Side-chain swaps in a minibinder against a bacterial ferredoxin domain protein

The target is a bacterial (2Fe-2S) ferredoxin domain-containing protein. Its binding site combines a helix face, a strand with accessible backbone, and adjoining loops.

Target sequence: MKKKITVCIGSACHVKGSARVVEQLETLVKTYQVADKVELAGIFCTGNCQRGVSTTFDGKSFSLNENNTEEFFVKEVLPTLK

Starting binder, 82 residues: SPHRKEEVLALIEKAYNAFENGDDTAAREFMREIIKIMEEDPDLFSEEAIQIAEEIYNKIAEGISSTEFLVLIVKLMSAVLN

In silico complex, binder last:
Amino acid sequence: MKKKITVCIGSACHVKGSARVVEQLETLVKTYQVADKVELAGIFCTGNCQRGVSTTFDGKSFSLNENNTEEFFVKEVLPTLK
Amino acid sequence: SPHRKEEVLALIEKAYNAFENGDDTAAREFMREIIKIMEEDPDLFSEEAIQIAEEIYNKIAEGISSTEFLVLIVKLMSAVLN
Repeated sequence: MKKKITVCIGSACHVKGSARVVEQLETLVKTYQVADKVELAGIFCTGNCQRGVSTTFDGKSFSLNENNTEEFFVKEVLPTLK
Repeated sequence: SPHRKEEVLALIEKAYNAFENGDDTAAREFMREIIKIMEEDPDLFSEEAIQIAEEIYNKIAEGISSTEFLVLIVKLMSAVLN
């Protein structure tokens, strides 16, 4: 059963940040060859433009941007995948 | 008119939800409606947005993954909101 990284997508000032985070996550899934274990999903939300991209994984919430998405994936996502 | 962007964004959400529920036929119908609206108002919608929507429409039929679908959806939303 695949685990799910759920990324907030929605508001005008938020959607460009969401696109960058989603593209980085897609690249990381391919690079680490874990597409059979984890997938990306979106949720339509009213995001807060002054915070990073709201992301949920394994029941925890994270605020992502282009500078911390790889650290999130390596430290929070990869250790849970078997 | 500005209402057309709101209409397109609402249809994008419907297309996403239909695809995630396994209803490829409905998802493609929503994408066709999006393309029609955008082609009717070229002053409001860029050629880039139309090209992304057409790519989504075609790739649903070809067998797109949930992750690739999400990536294209957020790219489309970003292009519509520009």

At the start, Leu70, Val74, Met77 and Leu81 on binder helix 4 cover a nonpolar patch that includes target Ile9, Val15 and Val22. Binder Thr67 (helix 4) and Tyr16 (helix 1) hydrogen-bond to the backbone of target Leu40 and Gly42, respectively. All structures and binding outcomes here are computed, and none is measured. Each candidate is built from and compared with the best design so far, called the reference.

(1) Following E7R+K75R, the target is predicted to be bound better than by the starting design. On helix 4, Lys75 only grazes target Glu23, whereas Arg75 forms a salt bridge with it, perhaps through its longer reach. Binder position 7 has no stable contact before or after, so the bridge is a likely but not isolated cause. This candidate becomes the reference.

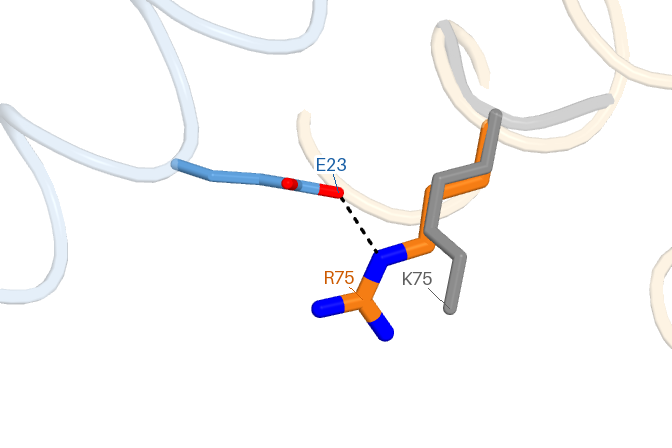
K75R beside target Glu23, with the old side chain gray, the new one orange and the target residue blue. Here and below, any dashes link polar atoms that lie close in one sampled model; a bond that most other predictions lack is treated as absent in the text.

(2) Due to T67H+L70W+R75N, the modelled interaction is severely undermined. In the reference, Thr67 bonds to the target strand, Leu70 nestles between that strand and target Ile9 and Val22, and Arg75 pairs with target Glu23. The candidate cannot be placed reliably, so its contacts are unknown, although tryptophan may be too bulky for the leucine site. The reference stands.

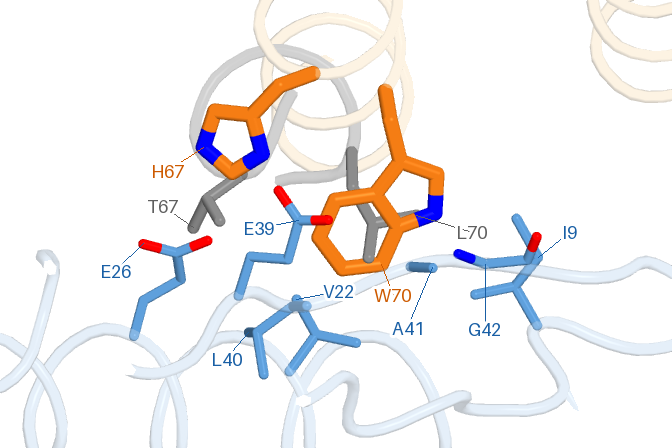
L70W and T67H with target Ile9, Val22, Glu26 and Glu39 through Gly42.

(3) Following Y16F+L70Q+R75A, the complex shows impaired predicted binding. The binder adopts a different pose, in which Phe16 lacks the tyrosine's hydrogen bond and Ala75 has no salt bridge. Gln70 gains a backbone-to-backbone bond with target Gly42 but leaves target Ile9, Val22 and Leu40, plausibly because an amide suits them poorly. The swaps are dropped.

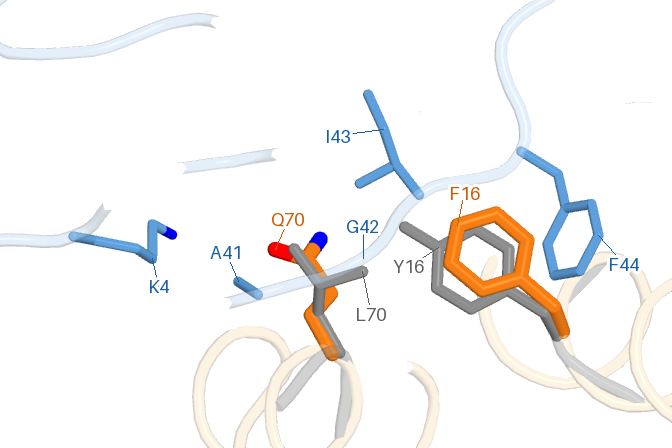
L70Q and Y16F with target Lys4 and Ala41 through Phe44, the old binder overlaid on the new pose.

(4) Following E13Q+Y16E+M77G, the target is expected to be bound far worse than by the reference. Gln13 still rests on target Phe44, but Glu16 loses both that ring and the bond to target Gly42. Gly77 gives up the methionine's packing against target Val15 and Phe44, and binder Val74 parts from target Val22. Lost nonpolar cover probably contributes, and the reference is retained.

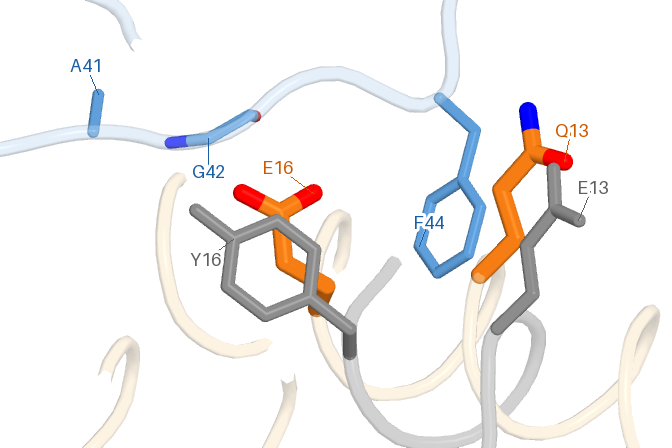
Y16E and E13Q with target Ala41, Gly42 and Phe44.

(5) With A10S+M38L+S66K, the predicted interaction is essentially undisturbed. Binder positions 10 and 38, on helices 1 and 2, make no lasting target contact in either form. Ser66 only brushes target Glu39 and Leu40, and losing that touch with lysine appears to cost little. The swaps are not carried forward.

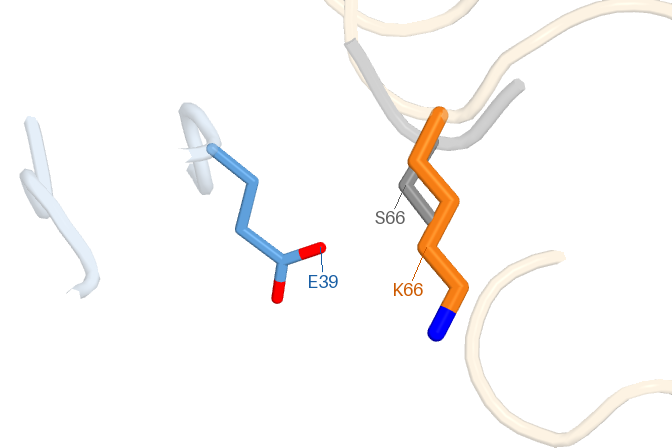
S66K near target Glu39.

(6) Following E13M+S66Y+L81Q, the complex shows impaired computed binding. Met13 keeps the contact with target Phe44, while polar Gln81 retains target Val15 but loses Ala12. Tyr66 reaches target Ala41, yet binder Thr67 loses its bond and packing to target Leu40, and binder Leu70 leaves target Gly42. The large ring may pry helix 4 from the strand. The reference stands.

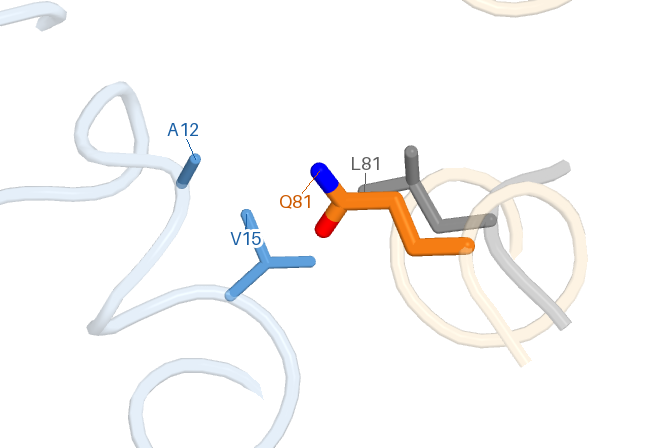
L81Q with target Ala12 and Val15.

(7) Following P2L+V71T+R75K, the target is predicted to be bound worse than by the reference. Thr71 keeps the valine's packing on target Val22 and Glu26 and adds a hydrogen bond to the latter. Lys75 still bridges to target Glu23, and binder position 2 stays out of contact. These contacts do not explain the decline, though it agrees with a preference for arginine at 75. The swaps are dropped.

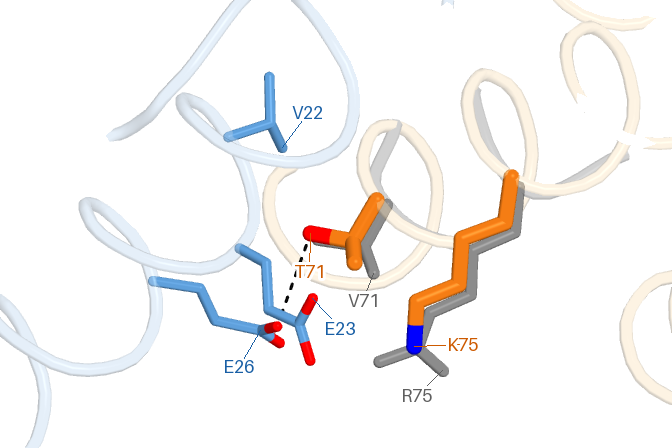
V71T and R75K with target Val22, Glu23 and Glu26.

(8) With E20M+E39R, the modelled interaction is largely undisturbed. Neither binder position, on helices 1 and 2 respectively, engages the target steadily before or after. A hydrogen bond appears between binder Ser66 and the target's own Glu39 without evident benefit, and the reference is unchanged.

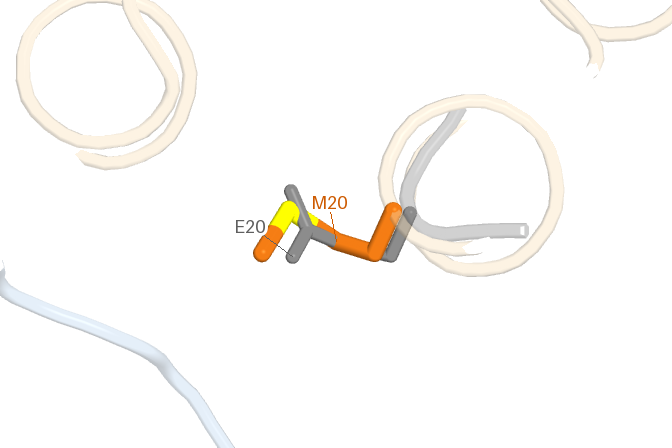
E20M, with no target residue near enough to be drawn.

(9) Following Y16E+L70Y, the complex shows greatly impaired predicted binding. Glu16 touches target Phe44 but no longer bonds to target Gly42. Tyr70 and binder Ser66 gain bonds to the backbone of target Val7 and Leu40, respectively, while binder Val74 loses target Val22. The new bonds apparently cannot offset a charge at 16, extra bulk at 70, or both. Neither swap is kept.

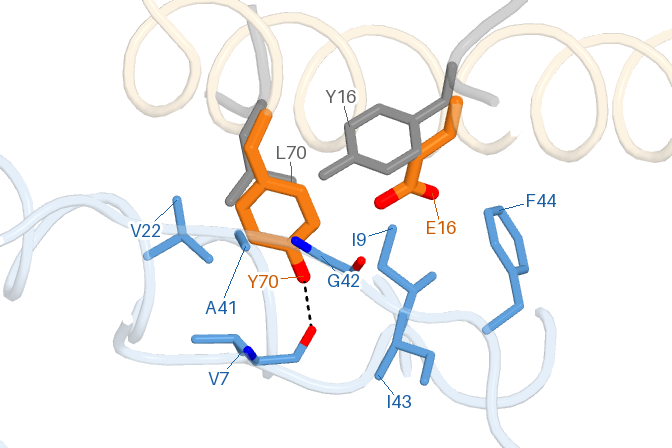
L70Y and Y16E with target Val7, Ile9, Val22 and Ala41 through Phe44.

(10) Following Y16F+T67D, the target is expected to be bound worse than by the reference. Phe16 lies against target Ile9, Gly42 and Phe44 but has no hydroxyl for the backbone bond. Asp67 preserves the threonine's bond to target Leu40, yet brings a negative charge near target Glu26. Either change could be responsible, and the reference stands.

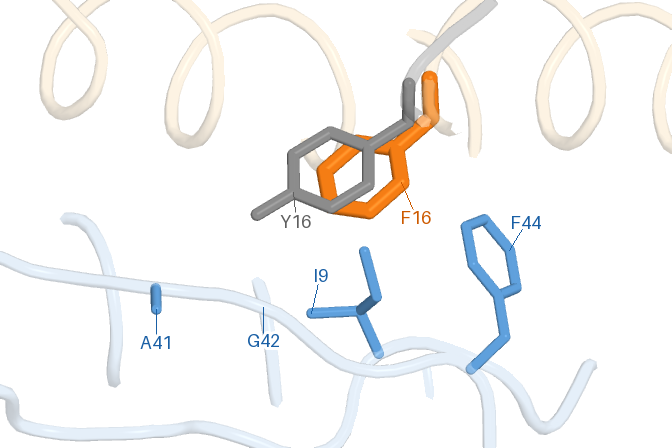
Y16F with target Ile9, Ala41, Gly42 and Phe44.

(11) Due to K36R+S66P+T67V, the predicted interaction is reinforced. The contacts do not show why: Arg36 and Pro66 have no stable target partner, and Val67 forfeits the bond to target Leu40. Binder Leu70 and Leu81 also lose target Gly42 and Ala12, respectively. Proline may steady the start of helix 4, but no candidate tests it alone. All three swaps enter the new reference.

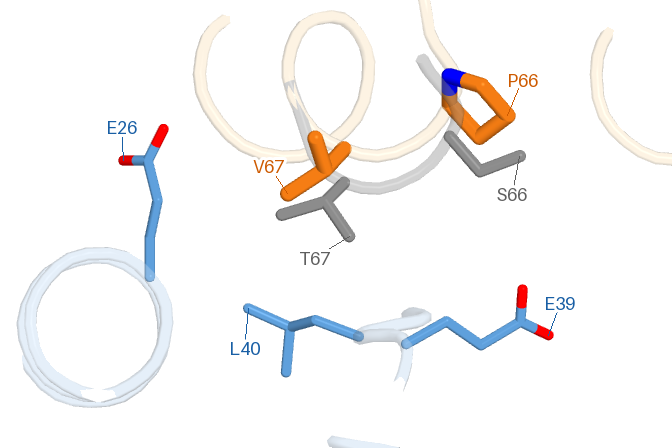
T67V and S66P with target Glu26, Glu39 and Leu40.

(12) Following Y16M+V67Y+L70M, the complex shows severely impaired computed binding. No dependable pose emerges from which to read new contacts. The swaps remove the ring and hydroxyl that Tyr16 presents to the target strand, enlarge the lightly touching Val67, and make the side chain facing target Ile9 and Val22 more flexible. Any of these could contribute, and none is kept.

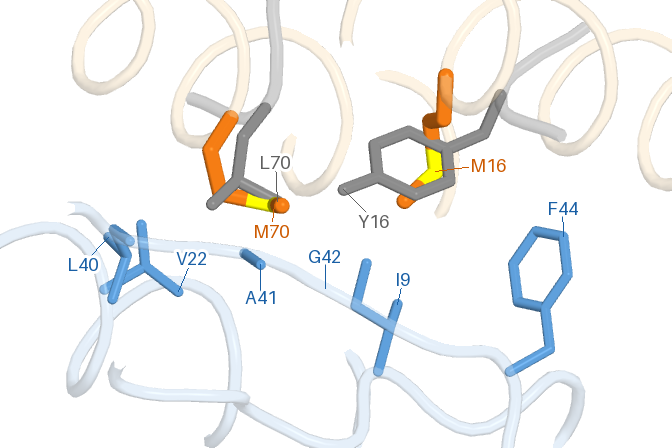
L70M and Y16M with target Ile9, Val22, Leu40 through Gly42, and Phe44.

(13) Following I12Y+V71N+M77I, the target is predicted to be bound far worse than by the reference. Tyr12 and Asn71 turn glancing contacts into hydrogen bonds with the target's Ile9 backbone and Glu26, respectively. However, Ile77 keeps target Val15 without reaching Phe44, and binder Arg75 loses its salt bridge. These losses may outweigh the added bonds. The reference is retained.

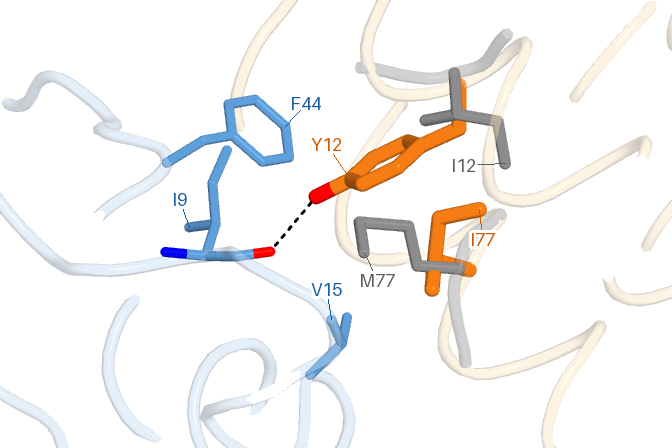
M77I and I12Y with target Ile9, Val15 and Phe44.

(14) With M77Y+S78E, the modelled interaction is about as strong as before. Tyr77 keeps target Phe44 and trades target Val15 for Ser11 and His14. Where Ser78 only skimmed the surface, Glu78 meets target Ala19 and forms a salt bridge with target Arg20. Binder Leu70 loses target Ile9, so gains and losses may cancel. The swaps are not adopted.

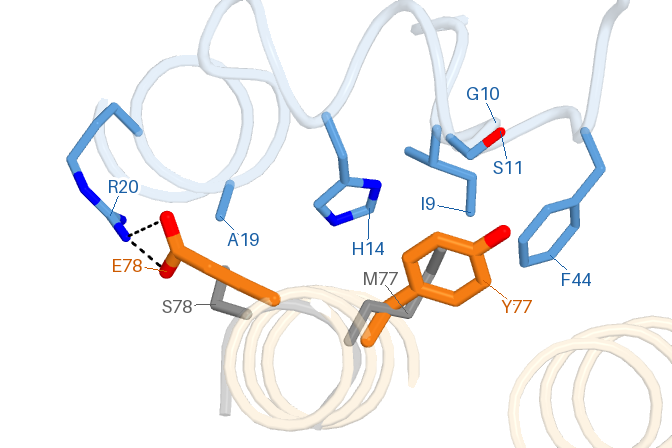
M77Y and S78E with target residues including Ser11, His14, Ala19, Arg20 and Phe44.

(15) Following V67T+F69L+S78M, the complex shows improved predicted binding. Thr67 restores the bond to the target's Leu40 backbone, and Met78 lies across target Val15, Lys16 and Ala19, which serine scarcely reached. Leu69, like the phenylalanine, has no steady contact, while binder Pro66 and Leu70 gain target Glu39 and Gly42, respectively. Both the bond and the wider packing plausibly help. This candidate becomes the reference.

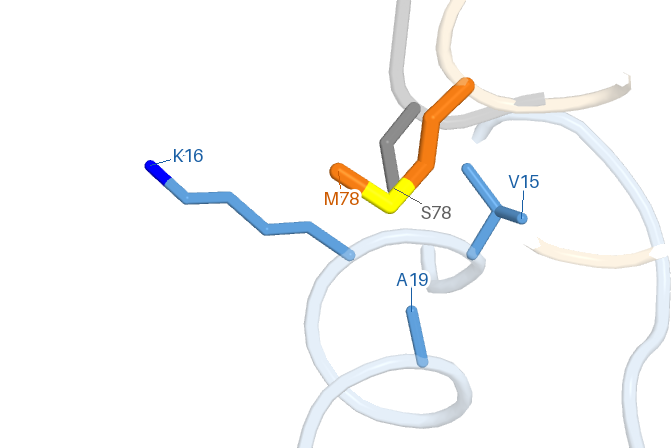
S78M with target Val15, Lys16 and Ala19.

(16) Following I12V+V71Y+L81A, the target is expected to be bound far worse than by the reference. Binder position 12 remains out of contact, and the short Ala81 keeps target Ala12 but loses Val15. Tyr71 exchanges target Glu26 for Val22 and Glu23, and the salt bridge from binder Arg75 disappears, possibly displaced by the ring. The swaps are dropped.

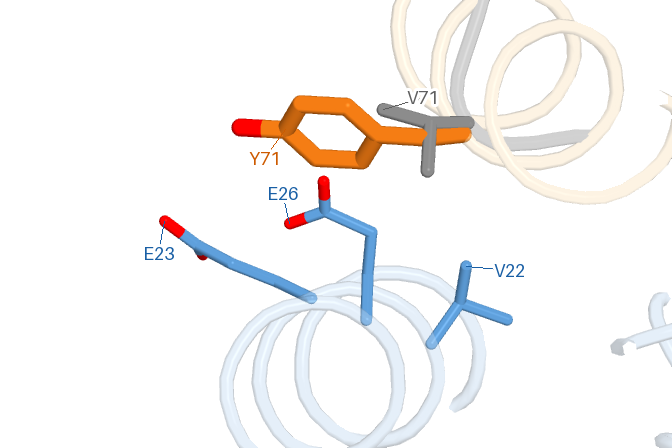
V71Y with target Val22, Glu23 and Glu26.

The best design is candidate 15, which differs from the start by E7R+K36R+S66P+F69L+K75R+S78M. It is predicted to bind far better than the starting design, and its interface is modelled with confidence.

Final sequence: SPHRKERVLALIEKAYNAFENGDDTAAREFMREIIRIMEEDPDLFSEEAIQIAEEIYNKIAEGISPTELLVLIVRLMMAVLN

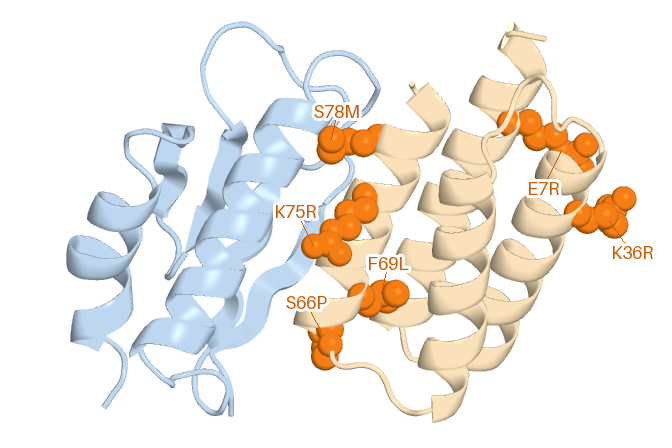
The final complex, with the target pale blue, the binder pale orange and side chains that differ from the start as orange spheres.

Against this target, the predictions favor a binder helix with a nonpolar face of moderate-sized side chains. Leu70 and Val74 cover target Ile9 and Val22, while Met77, Met78 and Leu81 surround target Val15. Tyrosine is tolerated at 77, at least alongside Glu78. On helix 1, the predictions favor Tyr16, whose ring meets target Phe44 and whose hydroxyl can bond to the target's Gly42 backbone. Around this core they favor arginine at binder position 75 opposite target Glu23, a compact valine at 71, and Pro66 with Thr67 beside the target strand, although the threonine's hydrogen bond appears dispensable.

The predictions disfavor every candidate that replaces binder Tyr16, Leu70, Val71 or Leu81, as well as those that lose the Arg75 salt bridge, and new hydrogen bonds do not rescue them. Because the swaps come in groups, these preferences are inferences from combinations rather than effects established for single residues.